Side-chain substitutions in a minibinder against a GNAT family N-acetyltransferase

The target was a GNAT family N-acetyltransferase from Actinomycetes, possibly a single domain of the protein. Its site comprised an exposed strand edge, neighbouring loops and a helix face.

Target sequence: MLLDGEPFGLVQRCRLADYPEYLAELVEQADVPEGAVSVDYLIGDPRRAGRGLGTLMLRAVIEATWSDHPDATAMLVPVHVGNTASWRALEKAGMRRVAEVSLEPDNPLDDRAHHLYRIDRPAGDLMT

Starting sequence of the 92-residue minibinder: SGDRFIVREEGDGVFILIVRRGDRRVRVTIMIEDGPPIIILDMENISPRTARRITRELIRLFREALNENDDPDDVVRDFLRRFARAVRRILD

The two are predicted to dock like this:
Amino acid sequence: MLLDGEPFGLVQRCRLADYPEYLAELVEQADVPEGAVSVDYLIGDPRRAGRGLGTLMLRAVIEATWSDHPDATAMLVPVHVGNTASWRALEKAGMRRVAEVSLEPDNPLDDRAHHLYRIDRPAGDLMT
Amino acid sequence: SGDRFIVREEGDGVFILIVRRGDRRVRVTIMIEDGPPIIILDMENISPRTARRITRELIRLFREALNENDDPDDVVRDFLRRFARAVRRILD
């Protein structure tokens, strides 16, 4: 099975605190908790990956994030409003729409209108 | 604090590599349980230019490992060994 012509998916993940100019832009427009992370799909963008694979990939990435980043409090993902497949995949993965934000689009033909999606670290994560 | 390599295999097909040089850190998580492999790349204190170089090497080396190995675990282990070396070279 191929994702954007590749037999694997690739996601870049970051702590928003490590990108202060971008973080400042988001904070002007939405509530951004300390410890927030975000992701960018380099291979296997939900828009291009088909219906089921995008959601499976997102669920796996979200679950791995809580293990990989013990200090992560939330994941925030902006998605262009016209990218219906992408933001439906985010919703199916358990993220919720929390804001409308103006950001530089990945596709230069798009305007700046984005939905901002968020999922919080589960309150029930055990500390044993 | 030197380079660090951690592999976690809990029957889930999850592998983790961390390469660190000073405050610069590159982490790769690979999940191979169901469907195509999924690779998560984390980078801390890495310039955009260096990050692009690391990403290109990741893609190249993972393709090579897929072409040279049949077993998914062997693909991942082969990739991680080569990728760790490449990142160390890129980070000096």

All structures and binding changes were computational predictions, not measurements. Initially, the binder's fourth strand paired with target Gly9, Val11 and Arg13. Its third strand faced target Ala60 and Asp68, and its first helix covered target Phe8 and Leu10. Each design was compared with the parent sequence, the best obtained up to that point.

1. The variant changing arginine 27 to glutamine and leucine 66 to isoleucine had an estimated affinity close to the starting parent's. In the third strand, Gln27 gave up the salt bridge to target Asp68, but also removed a positive charge near target Arg13, possibly an offsetting effect. In the first helix, Ile66 retained target Pro7 but lost Phe8.

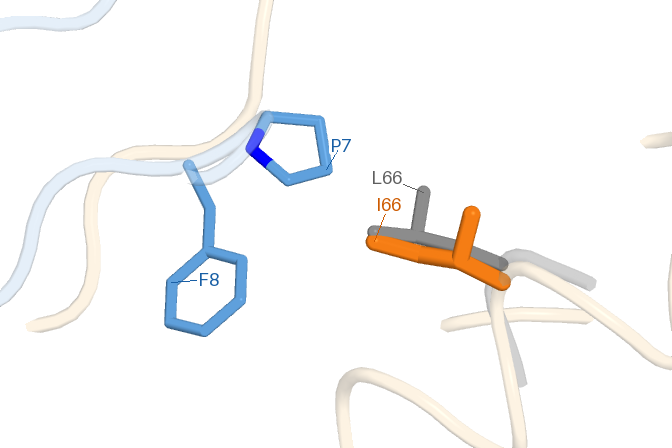
Leucine 66 to isoleucine beside target Pro7 and Phe8, with the old side chain gray, the new orange and target residues blue. Each close-up shows one of several predicted models, with close polar atoms joined by dashes; the text follows the consensus of the predictions, so the two can differ.

2. Methionine 43 was changed to tryptophan and arginine 63 to asparagine, with no predicted change in binding. Loop residue 43 exchanged packing against target Gln12 for a hydrogen bond to it, while the shorter, neutral Asn63 lost the first helix's salt bridge to target Glu6.

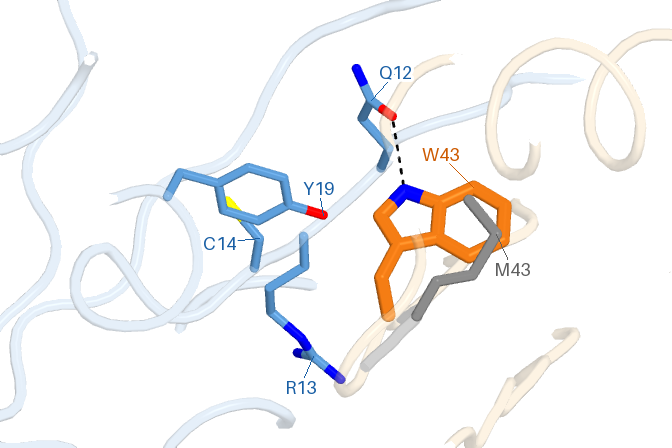
Methionine 43 to tryptophan, with target Gln12, Arg13, Cys14 and Tyr19.

3. Substitution of arginine 8 to isoleucine was predicted to be neutral. Neither side chain at this first-strand position held a lasting contact with the target, although binder Met31 gained one with target Ala64.

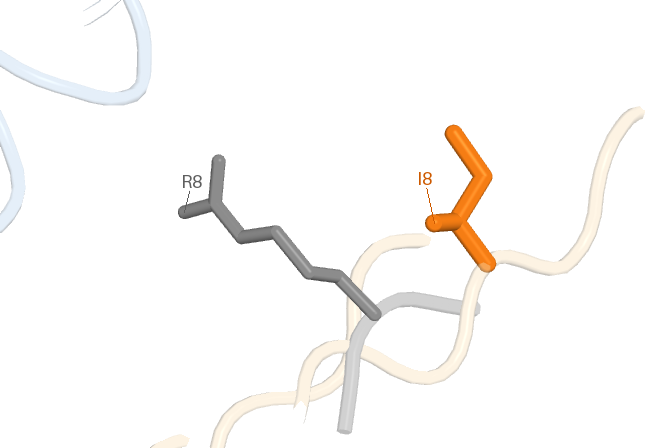
Arginine 8 to isoleucine, with the old binder overlaid on the new pose and no target residue nearby.

4. With glutamate 44 to glycine and alanine 51 to arginine, the binder was predicted to bind more tightly, and this design became the parent sequence. Arg51 reached from the first helix to target Tyr19, which alanine had not engaged. Gly44 removed a negative charge from a loop that grazed target Asp18. Either added packing or reduced repulsion could have been responsible.

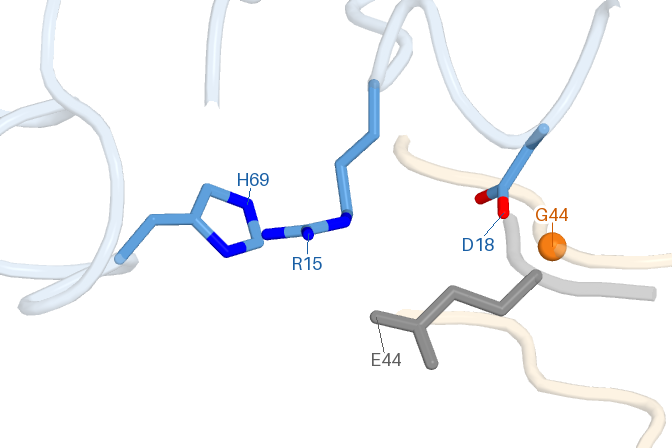
Glutamate 44 to glycine, with target Arg15, Asp18 and His69.

5. The leucine 41 to phenylalanine variant had an estimated affinity near the parent's. This fourth-strand residue kept its backbone hydrogen bonds to target Val11 and Arg13, and the ring added contacts with target Leu10, Val11, Gln12 and Leu42. The extra packing brought no evident benefit.

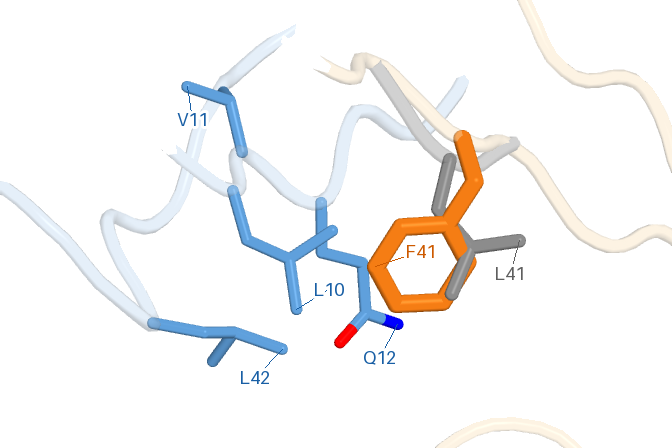
Leucine 41 to phenylalanine, with target Leu10, Val11, Gln12 and Leu42.

6. Proline 37 was changed to glutamate and arginine 51 to glycine, and predicted binding declined. Loop residue 37 kept its backbone bond to target Gly9 but no longer lay against Phe8. Gly51 abandoned target Tyr19, and binder Pro36 lost target Met1. Reduced packing at both ends of the paired strand plausibly explained the decline.

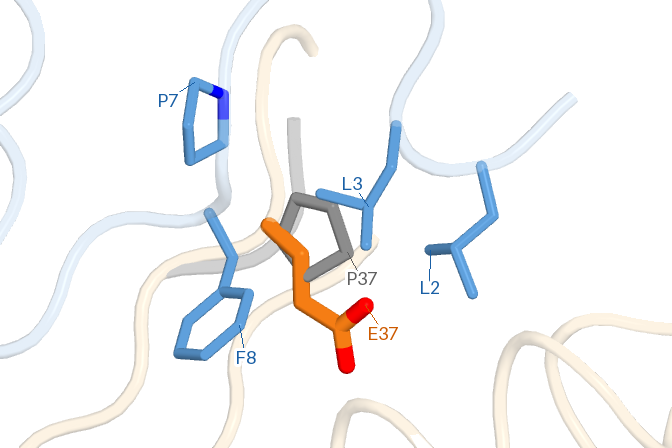
Proline 37 to glutamate, with target Leu2, Leu3, Pro7 and Phe8.

7. Substitution of isoleucine 40 to tyrosine was computed to be neutral. The larger fourth-strand side chain added target Val11 and Gln12 to its contacts with Arg13 and Val61, but the binder shifted. Binder Arg25 gained a salt bridge to target Asp68 as binder Thr29 lost its hydrogen bond there, suggesting an even exchange.

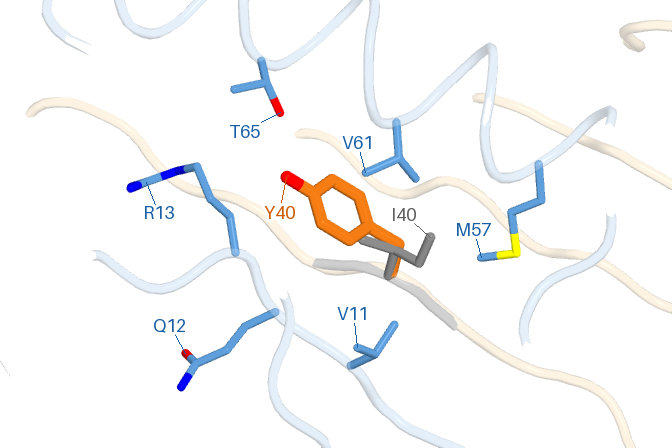
Isoleucine 40 to tyrosine, with the old binder overlaid on the new pose, near target Val11, Gln12, Arg13 and Val61.

8. With arginine 63 to tyrosine, the binder was expected to bind about as tightly as the parent. A hydrogen bond replaced the salt bridge to target Glu6, and the ring rested against Pro7 and Phe8. Together with the earlier asparagine, this suggested that the positive charge was dispensable.

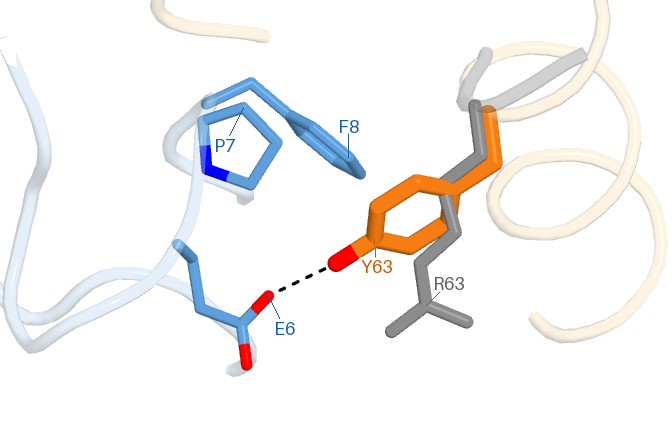
Arginine 63 to tyrosine, with target Glu6, Pro7 and Phe8.

9. The variant changing arginine 25 to phenylalanine and arginine 27 to glutamine had an estimated affinity similar to the parent's. Third-strand residue 25 only skirted the target in either form. Gln27 again surrendered both the salt bridge to target Asp68 and the unfavourable charge beside Arg13.

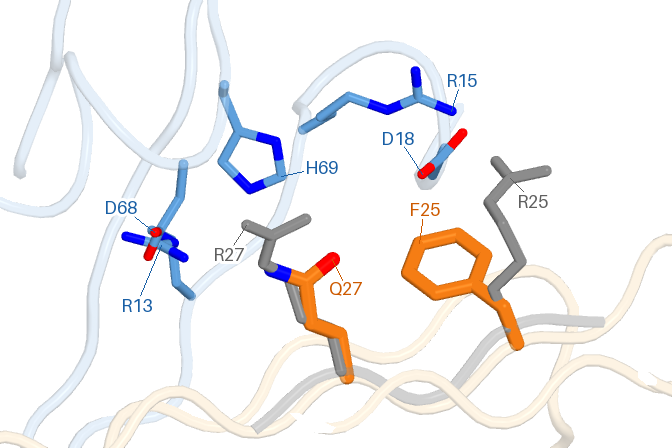
Arginine 25 to phenylalanine and arginine 27 to glutamine, with target Arg13, Arg15, Asp18, Asp68 and His69.

10. Leucine 41 and leucine 58 were each changed to arginine, and predicted binding fell sharply. The complex could not be modelled reliably, leaving the new contacts unknown. Leu41 had occupied the paired strand, and Leu58, in the first helix, had met target Leu10. Burying charge in this hydrophobic region was probably costly, though neither substitution was tested alone.

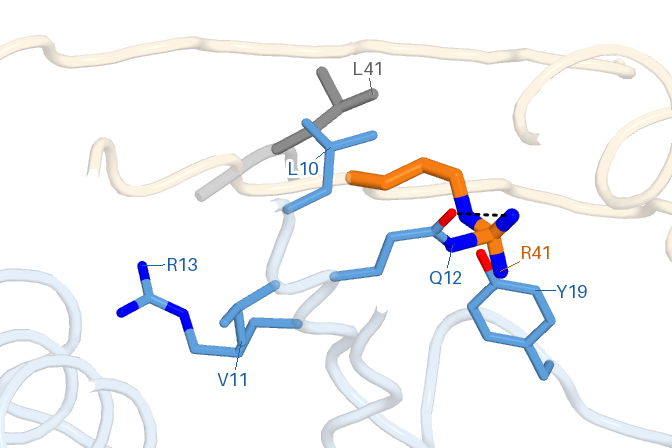
Leucine 41 to arginine, with target Leu10, Val11, Gln12, Arg13 and Tyr19.

11. Substitution of isoleucine 40 to phenylalanine and aspartate 42 to tryptophan gave a large predicted loss. Trp42, in the fourth strand, still hydrogen-bonded to target His69 but could not form aspartate's salt bridge with Arg13. Phe40 left target Arg13 while gaining Val11 and Met57. The binder's Thr29 and Arg51 also lost their partners. Since position 40 had tolerated tyrosine, the missing acid was the likelier cause.

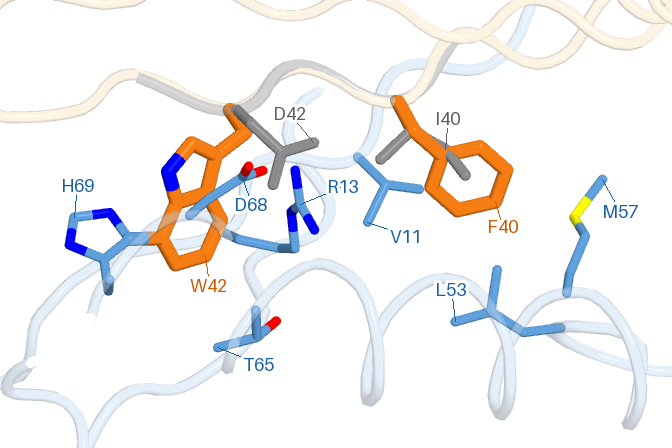
Isoleucine 40 to phenylalanine and aspartate 42 to tryptophan, with the old binder overlaid on the new pose, near target Val11, Arg13, Met57, Asp68 and His69.

12. With methionine 43 to lysine and isoleucine 59 to leucine, the binder was predicted to bind less tightly. Lys43 hydrogen-bonded to target Gln12, where methionine had made only a glancing contact. In the first helix, Leu59 kept target Leu10 but traded target Ile43 for Met1 and Phe8. This repacking may have disturbed the fit, since binder Thr29 lost target Asp68 and binder Pro36 lost target Leu3.

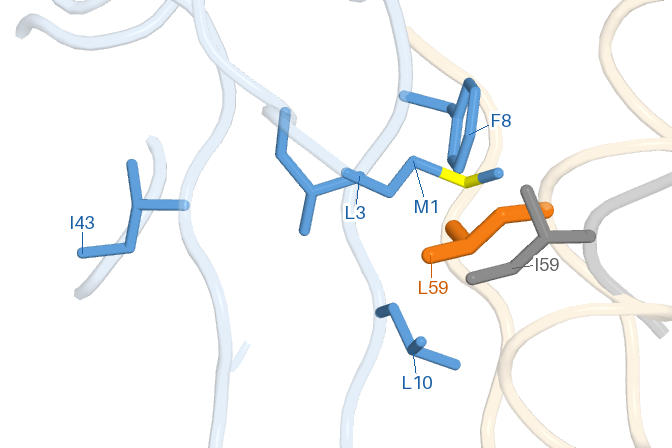
Isoleucine 59 to leucine, with target Met1, Leu3, Phe8, Leu10 and Ile43.

13. The methionine 31 to phenylalanine variant had a lower estimated affinity than the parent. From the third strand, methionine had spanned Ala60 and Ala64 on the target helix, whereas phenylalanine touched only Ala64. A flexible chain apparently followed this shallow surface better than a rigid ring.

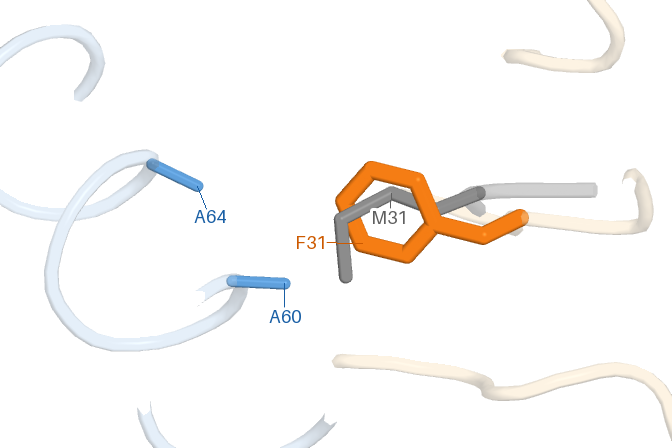
Methionine 31 to phenylalanine, with target Ala60 and Ala64.

14. Isoleucine 16 was changed to proline and aspartate 42 to leucine, and predicted binding declined steeply. Leu42 touched target Arg13 and Ala64 but lost the salt bridge to Arg13 and the hydrogen bond to His69. The binder shifted, and a new salt bridge from its Arg51 to target Asp18 did not compensate. This again implicated the acid, although proline could also have distorted the second strand, where Ile16 had only brushed the target.

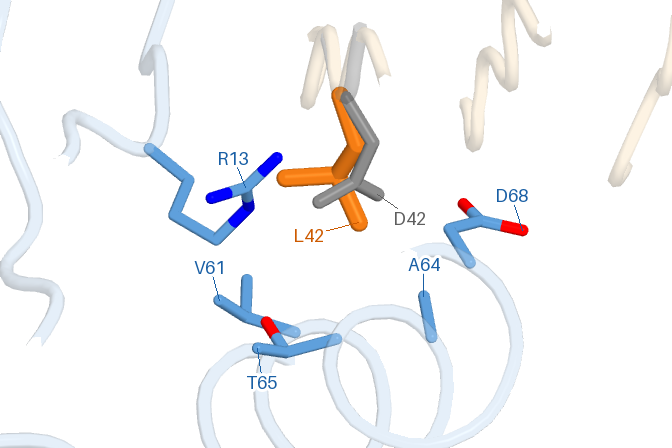
Aspartate 42 to leucine, with the old binder overlaid on the new pose, near target Arg13, Val61, Ala64 and Asp68.

15. Substitution of arginine 27 to lysine gave a predicted loss. Lysine scarcely reached target Asp68, forfeiting arginine's packing and salt bridge. Glutamine had lost these too in designs predicted to be neutral, albeit alongside other substitutions, so the contacts alone did not explain the difference.

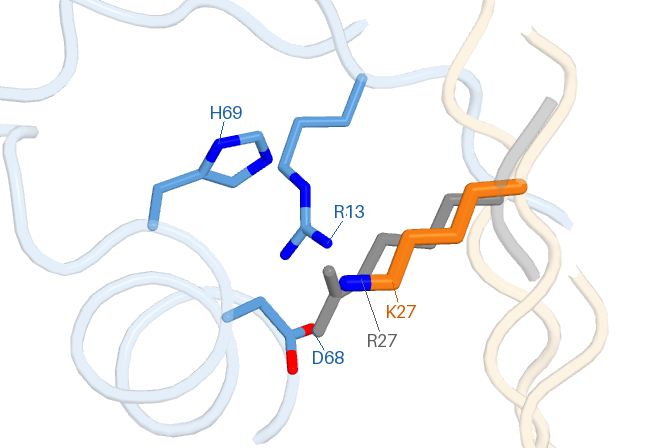
Arginine 27 to lysine, with target Arg13, Asp68 and His69.

16. With isoleucine 46 to proline, the binder was predicted to bind more tightly, and this design became the parent sequence. Neither residue engaged the target steadily, but the surrounding loop gained contacts. Binder Met43 settled against target Gln12, the Gly44 backbone hydrogen-bonded to target Tyr19, and Asn45 bonded to the backbone of target Asp18. Proline's restricted backbone probably held the loop in a suitable shape.

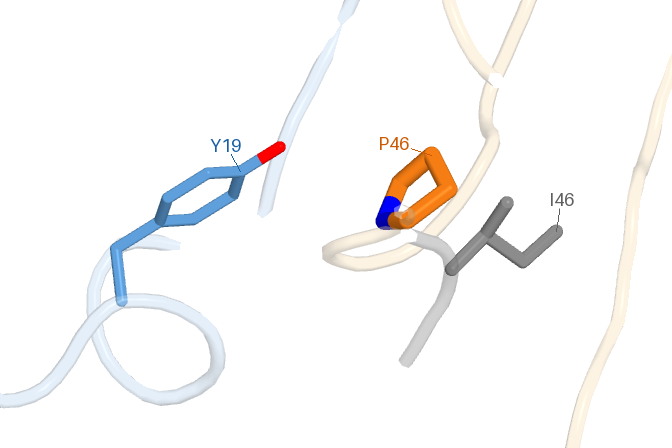
Isoleucine 46 to proline, with target Tyr19.

17. The alanine 86 to isoleucine variant had an estimated affinity close to the new parent's. This second-helix position made no stable target contact with either side chain, and the substitution was not retained.

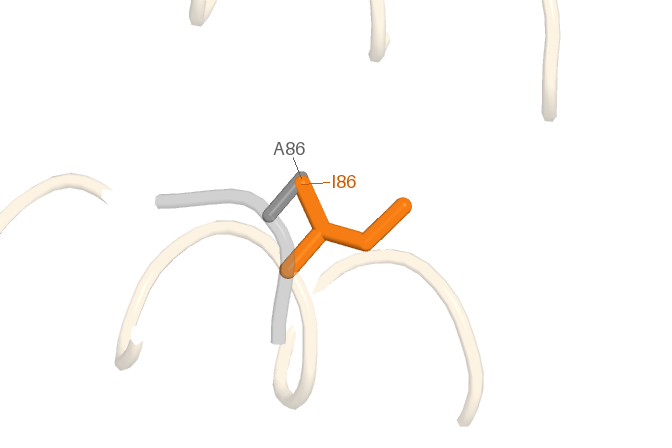
Alanine 86 to isoleucine, with no target residue close enough to show.

Design 16 was the best overall, with a confidently modelled interface and far better predicted binding than the start. It carried glutamate 44 to glycine, alanine 51 to arginine and isoleucine 46 to proline.

Final sequence: SGDRFIVREEGDGVFILIVRRGDRRVRVTIMIEDGPPIIILDMGNPSPRTRRRITRELIRLFREALNENDDPDDVVRDFLRRFARAVRRILD

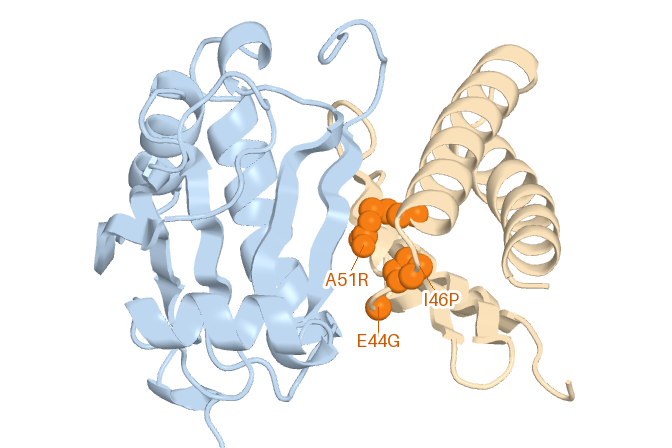
The final complex, with the target pale blue, the binder pale orange and the substituted side chains as orange spheres.

The predictions favoured a binder paired along target Gly9 to Arg13, with hydrophobic Pro37, Ile39, Leu58, Ile59 and Phe62 covering target Phe8 and Leu10. They also favoured flexible Met31 against the target's helical alanines, Asp42 beside target Arg13 and His69, and arginine over lysine at binder position 27, facing target Asp68. The gains arose near target Asp18 and Tyr19, from a loop containing Gly44 and Pro46, accompanied by Arg51. Aromatic residues at binder positions 40, 41 and 63 could be accommodated without predicted benefit. The changes to avoid were a rigid ring at 31 and, on the evidence of paired substitutions, charges at 41 and 58, removal of the acid at 42, and loss of packing at 37 and 51.